Side-chain swaps in a nanobody against Rof

The target is Rof, a transcriptional antiterminator from Chitinibacteraceae: MTHKPYQPIDSDLYDYLELACTNHYKLHVERVGAPEVDGHAKTLFDRDQTEYLQLETHEGLVDVRLDDLNAITPRDRGALFGRIVYR

The starting nanobody: QVQLVESGGGLVQAGGSLRLSCAASGRTRGNPIRGWFRQAPGKEREIVGAILIVVGITYYADSVRGRVTISRDYAQNTVYLQMNSLKPEDTAVYYCAARRVTRTAGWDDEDGYAYWGQGTQVTVSS

Computed backbone of the complex, before any changes:
């Protein structure tokens, strides 16, 4: 949590997240060191030199560090991309 | 801040072909749509087409459909406009532009493009 320096992800991997947020995709998110989570891509933001994806889940907002992503998969019919691997 | 530089313009005979390039530099993240526009003398600037570079989806204005192809070299941060079957009415200054994706504005909305190149002249002779 507080001890891992943030490592920026590649620009193309970031652009998939922006596209997901713009389209409000329901994402299946695989992450390092935490359970998979499903939620709608709400926004991208940075705090203290670290970038996050904010997901809207049925139990509230979840913030995921971008460098903790393993993969994202939009579940929406007709989504512009499939599963994108981050690690 | 994104910088865009067009190249490849010139003089070409009617019926000929020409490929324009648009090289992007600087921080291009967050502006994944590249648009090609053109402005003929005495006319308003108009969309030619666009590409969503991260997934490669292309869009074309009806006026050029079937005669142009937009492609990308993602590794070189460059997009191309291939124009075939050129006509004298294709004579114009061609501009490359970049914009973000939004829910409310389409690929053809000129006002949504935040970054513009300086343009390259294409002249099609009869």
């Amino acid at each position: 949590m507080t001890h891992k320096p943030y490592q920026p992800i590649d620009s193309d991997l970031y652009d998939y997240l922006e596209l997901a947020c713009t389209n409000h995709y329901k994402l299946h998110v695989e992450r390092v060191g935490a359970p998979e989570v499903d939620g709608h891509a709400k926004t991208l933001f940075d705090r203290d030199q670290t970038e996050y994806l904010q997901l809207e889940t049925h139990e509230g907002l979840v913030d995921v560090r971008l460098d903790d992503l393993n993969a994202i998969t939009p579940r929406d019919r007709g989504a512009l991309f499939g599963r994108i691997v981050y690690r | 801040q994104v910088q865009l530089v067009e190249s490849g313009g010139g003089l070409v005979q009617a019926g000929g072909s020409l490929r324009l390039s648009c090289a992007a530099s600087g921080r291009t993240r967050g502006n994944p749509i590249r648009g090609w526009f053109r402005q003929a003398p005495g006319k308003e600037r108009e969309i030619v087409g666009a590409i969503l570079i991260v997934v490669g989806i292309t869009y074309y204005a009806d006026s050029v459909r079937g005669r142009v192809t937009i492609s990308r070299d993602y590794a070189q941060n460059t997009v191309y406009l291939q124009m075939n079957s050129l006509k004298p009415e294709d004579t114009a200054v061609y501009y490359c532009a970049a914009r973000r994706v939004t829910r409310t504005a389409g690929w053809d909305d000129e006002d949504g493009y935040a970054y513009w190149g300086q343009g390259t002249q294409v002249t099609v002779s009869s």

The site centres on a helical stretch of the target that mixes acidic residues (D12, D15, E18) with packing surfaces (Y14, Y16, L19, T22). Target H24 and L80 lie in loops, and target E51 in a strand. Every structure and outcome here comes from a model's prediction, not from an experiment.

Numbering is sequential along each chain, with no antibody scheme, and residues belong to the nanobody unless marked as the target's. Each design is compared with the current lead, initially the starting nanobody, and its swaps are kept only if it wins.

Design 1. Would R29F+P32K be expected to outcompete the current lead for the target? In CDR1, R29 packs against target Y14 and forms a salt bridge with target E51, while P32 rests on target D15. Prediction: No, it would plausibly lose. The model cannot place it with confidence. Phenylalanine cannot keep the salt bridge, a likely cost, though the lysine may also contribute.

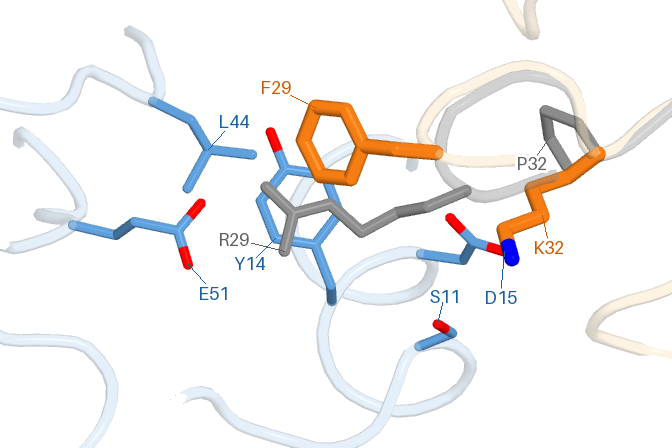
R29F+P32K laid onto the lead's pose near target Y14, D15 and E51, with old side chains gray, new ones orange and target residues blue. Only one of the repeated predictions is pictured each time, with dashes for its possible hydrogen bonds; the text counts only contacts that most of the models share.

Design 2. True or false: R29M+V54A+R103D is predicted to bind less tightly than the current lead. R29 pairs with target E51, and V54 in CDR2 packs on target D12, D15 and Y16. R103 in CDR3 packs on target T22 and H24 and hydrogen-bonds to target H24 and the backbone of target C21 and T22. Prediction: True, modelled binding is far weaker. No reliable pose emerges, perhaps because three contact points are disturbed at once.

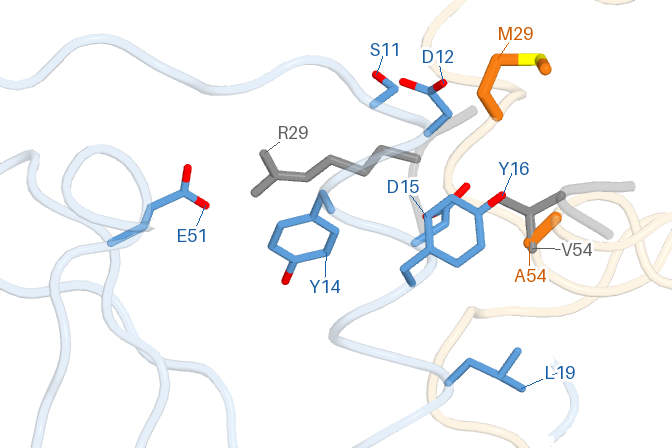
R29M+V54A laid onto the lead's pose near target D12, Y14, D15, Y16 and E51.

Design 3. A basic question: what does R29Q+G30R do to predicted affinity? R29 reaches target Y14 and E51, and the backbone of G30 hydrogen-bonds to target D15. Prediction: Reduces it greatly. The pose is uncertain. Moving the positive charge one position along evidently does not compensate, and the loop may need glycine's backbone freedom.

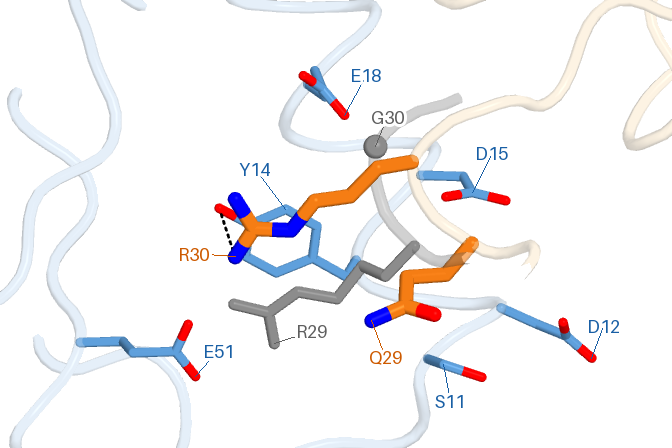
R29Q+G30R with target Y14, D15, E18 and E51.

Design 4. Is V54K+R103V expected to bind worse? V54 lies against target D12, D15 and Y16, and R103 against target T22 and H24. Prediction: Yes, worse. There is no dependable pose. Lysine looks suited to the aspartates, but this spot may favor compact nonpolar packing, and valine gives up the side-chain hydrogen bonding of R103.

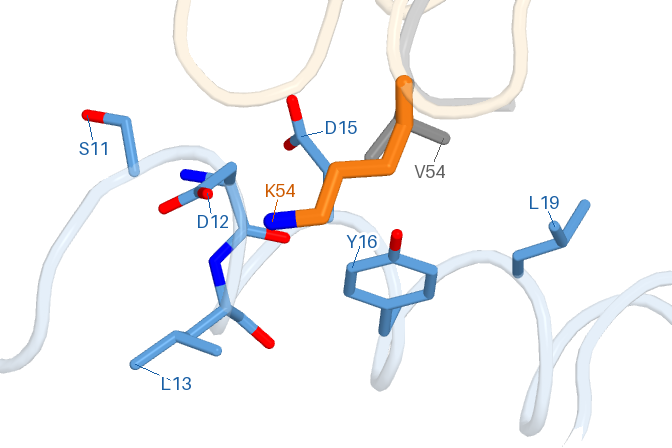
V54K laid onto the lead's pose near target D12, D15 and Y16.

Design 5. What does R29V+V101F do to computed affinity? R29 holds the salt bridge to target E51, and V101 in CDR3 packs on target L19 and T22. Prediction: Lowers it. The model settles on no clear arrangement. The lost charge could explain this, as could a ring too bulky for position 101.

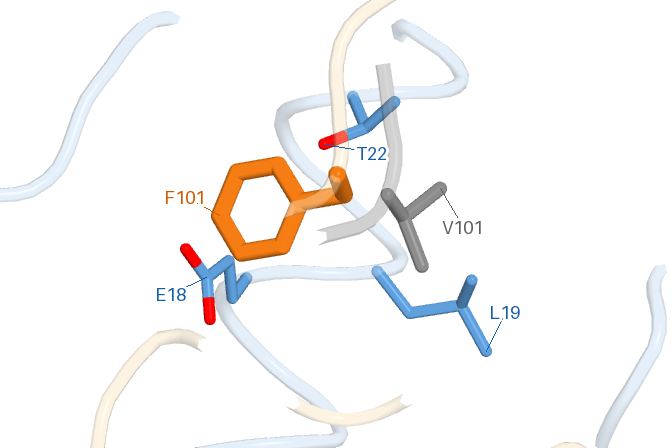
V101F laid onto the lead's pose near target E18, L19 and T22.

Design 6. In what direction, if any, would L52I+V55W move modelled binding? In CDR2, L52 packs on target L19, and V55 only grazes target Y16, L19, L80 and F81. Prediction: Downward. Its placement is doubtful. Tryptophan may need more room than these light contacts suggest, or isoleucine's branch may sit awkwardly.

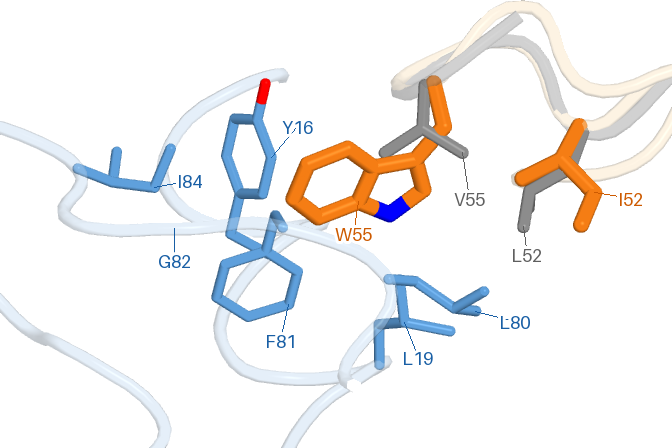
L52I+V55W laid onto the lead's pose near target Y16, L19, L80 and F81.

Design 7. Would R29L+G30H+V54M be expected to outcompete the current lead? R29 meets target Y14 and E51, G30 bonds to target D15, and V54 packs on target D12, D15 and Y16. Prediction: No, it would plausibly lose by a wide margin. No trustworthy pose is found. As in design 3, R29 and G30 go together, which suggests this stretch of CDR1 is sensitive, though the methionine may share the blame.

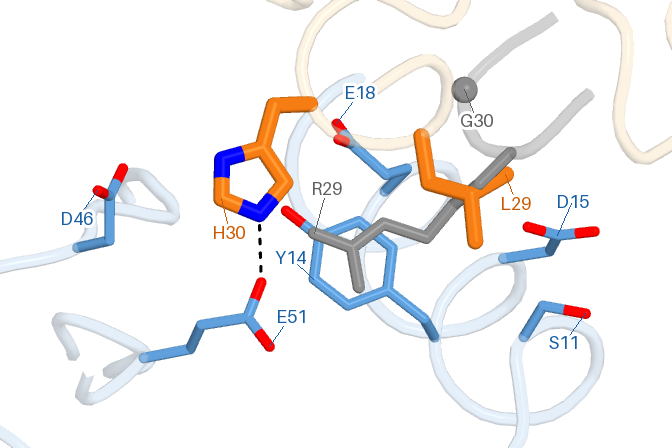
R29L+G30H with target Y14, D15 and E51.

Design 8. True or false: V54W+T102D is predicted to bind less tightly than the current lead. V54 sits on target D12, D15 and Y16, while T102 in CDR3 just brushes target T22. Prediction: True, computed binding is weaker. The model gives no firm pose. Tryptophan may crowd the helix, and aspartate brings negative charge toward an already acidic surface.

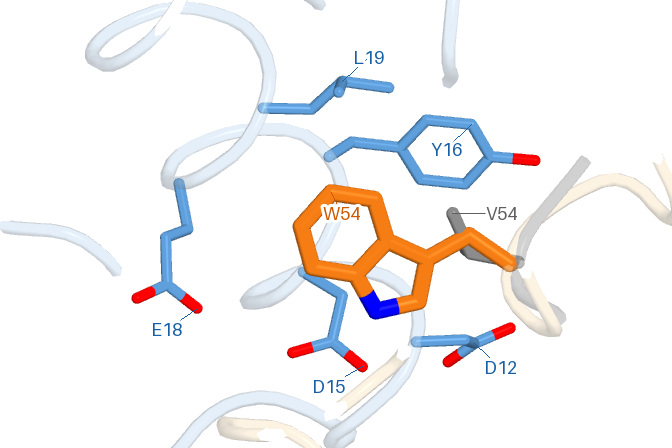
V54W laid onto the lead's pose near target D12, D15 and Y16.

Design 9. Put simply, what does R29Y+G30Q+L52F do to predicted affinity? R29 contacts target Y14 and E51, G30 bonds to target D15, and L52 leans on target L19. Prediction: Reduces it. The pose is again unresolved. Tyrosine could in principle stack on target Y14, but it lacks the charge that suits target E51, and the other two swaps add bulk.

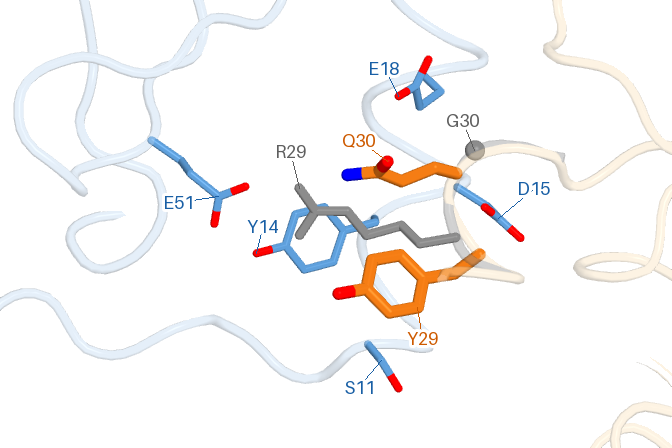
R29Y+G30Q with target Y14, D15 and E51.

Design 10. Is N31I+V54I+D111G expected to bind worse? V54 packs on target D12, D15 and Y16, while N31 in CDR1 and D111 in CDR3 make no lasting target contact. Prediction: No, far better, and all three swaps enter the current lead. I54 keeps valine's contacts and adds a backbone hydrogen bond with target Y16. V55 now packs on target Y16 too, while R103 loosens from target T22. One extra carbon may improve the fit. I31 and G111 still have no steady contacts, but they could alter loop shape or overall charge, so I54 cannot take sole credit.

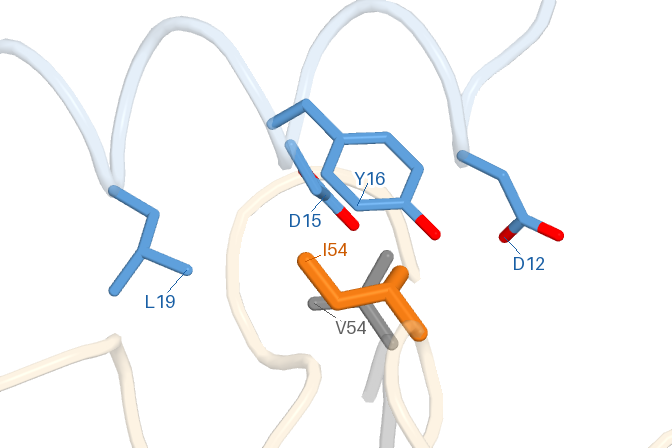
V54I with target D12, D15, Y16 and L19.

Design 11. What does R100F+V101D+R103F do to computed affinity? In the current lead's CDR3, R100 forms a salt bridge with target E18, V101 packs on target E18, L19 and T22, and R103 skims target T22, N23 and H24. Prediction: Lowers it sharply. No convincing pose remains. Removing two positive charges and putting an acid beside target E18 probably works against this acidic face.

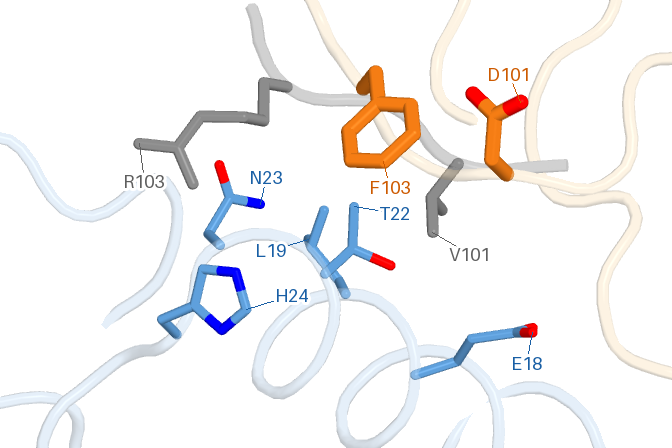
V101D+R103F laid onto the lead's pose near target E18, L19, T22 and H24.

Design 12. Which way, if any, would P32Y+V55Y+R103Y move modelled binding? P32 rests on target D15, V55 packs on target Y16, and R103 lightly touches target T22, N23 and H24. Prediction: Steeply downward. The model is unsure where it sits. Three new rings, one in each CDR, may be more bulk than the interface can take.

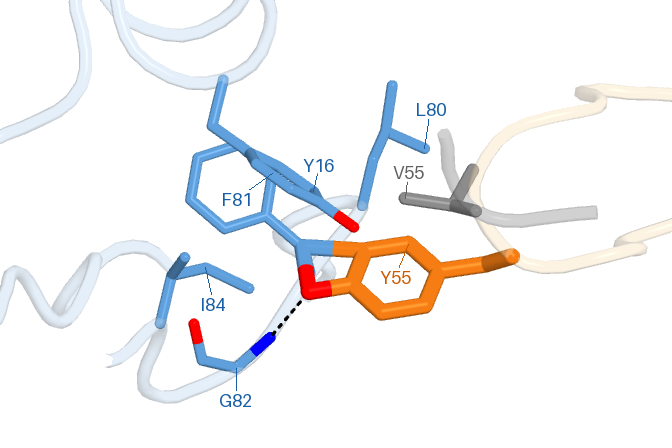
V55Y with target Y16, L80 and F81.

Design 13. Would I54F+V55Y+R103F be expected to outcompete the current lead? I54 packs on target D12, D15 and Y16 and hydrogen-bonds to the last, V55 also meets target Y16, and R103 grazes target T22, N23 and H24. Prediction: No, it would plausibly lose badly. It has no reliable pose. Together with designs 6 and 8, this hints that positions 54 and 55 have little room for aromatics.

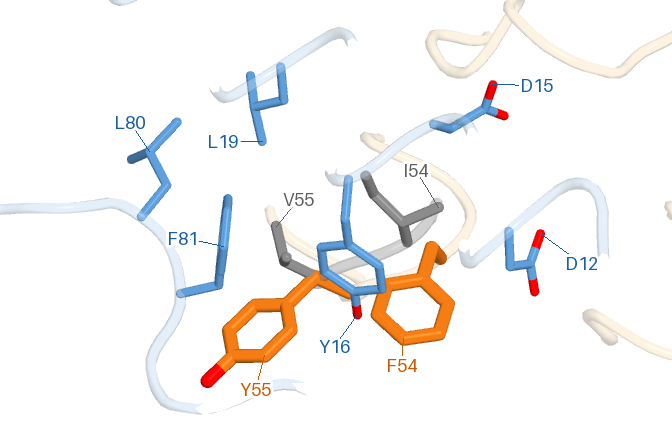
I54F+V55Y laid onto the lead's pose near target D15, Y16, L19 and L80.

Design 14. True or false: P32L+V101L is predicted to bind less tightly than the current lead. P32 packs on target D15, and V101 on target E18, L19 and T22. Prediction: False; modelled binding is tighter, and both swaps join the current lead. L32 spans target D15, E18 and L19, while L101 packs only on target T22. Framework Y74 gains a hydrogen bond to target D15 and R103 packs on target T22 again, though the I54 hydrogen bond and V55 packing at target Y16 are lost. The leucines may divide the helix surface more effectively, but neither is tested alone.

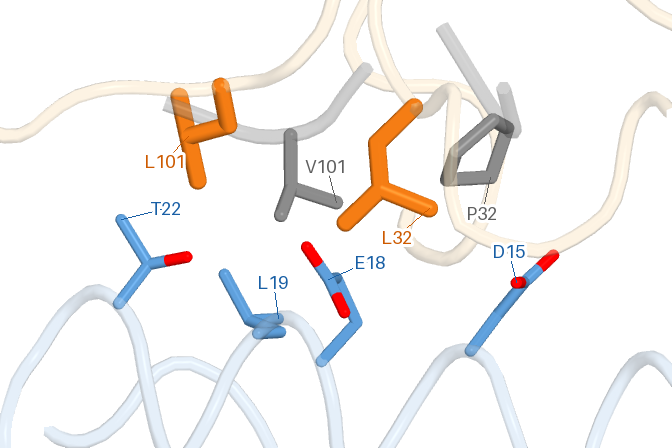
P32L+V101L with target D15, E18, L19 and T22.

Design 15. Another basic question: what does T102A+R103I do to predicted affinity? T102 brushes target T22, while R103 packs on target T22 and H24 and hydrogen-bonds to the histidine. Prediction: Reduces it. A102 makes the same faint contact, and I103 keeps target T22 but loses target H24. Arginine's reach and polar tip are probably what is missed.

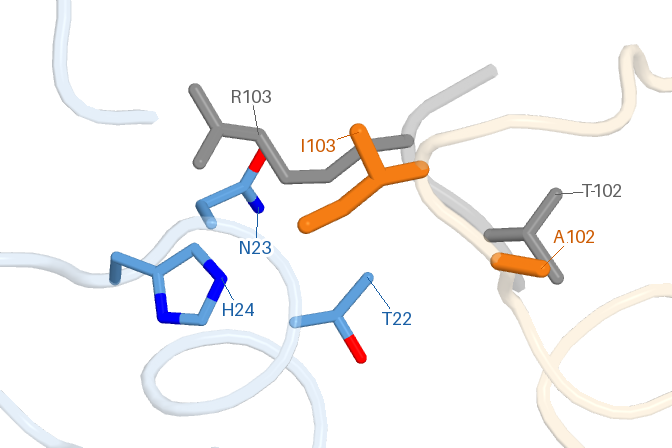
T102A+R103I with target T22, N23 and H24.

Design 16. Is L32S+V55L+R100E expected to bind worse? L32 covers target D15, E18 and L19, V55 grazes target Y16, L19 and L80, and R100 pairs with target E18. Prediction: Yes, far worse. S32 hardly reaches the helix, and E100 puts a negative charge next to target E18. L55 packs on target L19 and L80, and L52 and L101 also pick up target L19, but the repulsion and lost leucine probably outweigh these gains.

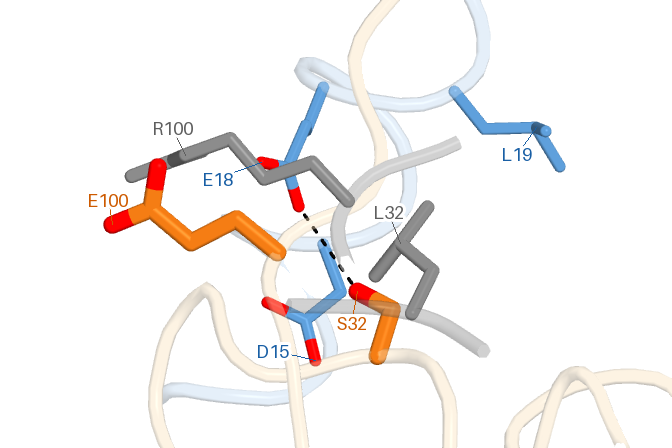
L32S+R100E with target D15, E18 and L19.

Design 17. What does L101V+T102S+T104H do to computed affinity? L101 packs on target T22, T102 brushes it, and T104 in CDR3 has no persistent target contact. Prediction: Lowers it greatly. V101 packs on target L19 and T22, while L32 loses target L19. S102 still only brushes target T22, and H104 makes no steady contact. Positions 32 and 101 may influence each other's fit, but the contacts do not explain so large a drop.

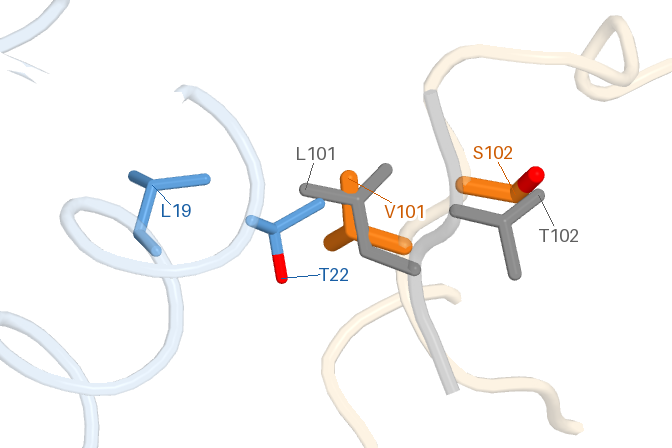
L101V+T102S with target L19 and T22.

Design 18. In what direction, if any, would L32I+R100T move modelled binding? L32 packs on target D15, E18 and L19, and R100 forms the salt bridge with target E18. Prediction: Far downward. I32 retains only target D15, and T100 has no steady contact. Unlike design 16, this adds no repulsion, so losing the salt bridge and leucine's reach appears costly in itself.

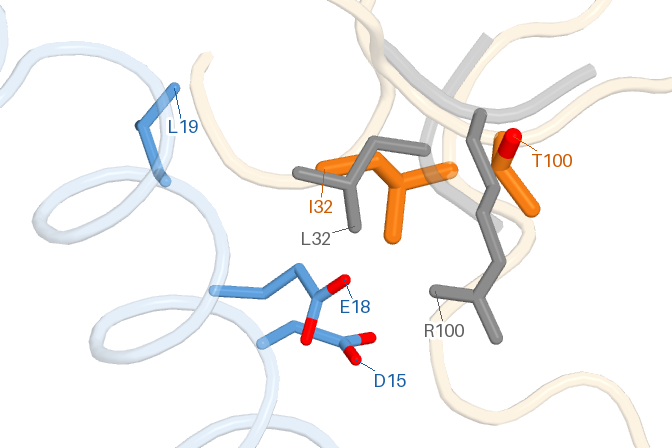
L32I+R100T with target D15, E18 and L19.

The best overall is design 14, which carries N31I+P32L+V54I+V101L+D111G. It is predicted to bind far better than the starting nanobody, with a confidently modelled interface.

Its sequence: QVQLVESGGGLVQAGGSLRLSCAASGRTRGILIRGWFRQAPGKEREIVGAILIIVGITYYADSVRGRVTISRDYAQNTVYLQMNSLKPEDTAVYYCAARRLTRTAGWDDEGGYAYWGQGTQVTVSS

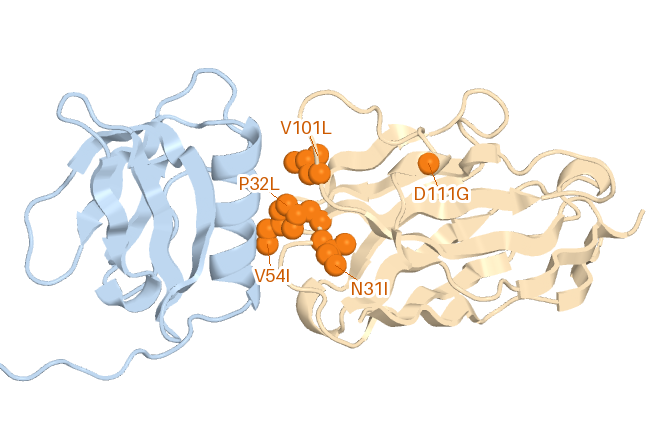
The final complex, with the target pale blue, the nanobody pale orange and side chains that differ from the start as orange spheres.

What does this target want from a binder? The predictions favor arginines around medium-sized nonpolar side chains. R29 pairs with target E51 and packs on target S11 and Y14, R100 pairs with target E18, and R103 packs on target T22 and hydrogen-bonds to target H24. Along the helix they favor L32 on target D15, E18 and L19, I54 on target D12, D15 and Y16, and L101 on target T22. The G30 backbone and Y74 hydrogen-bond to target D15, while I57, never varied, packs on target L80.

The predictions disfavor replacing those arginines or G30, adding acids at positions 100 to 103, and placing aromatic rings at 32, 54, 55 or 101. Because every design combines swaps, these preferences are inferred from patterns and not established for any single position.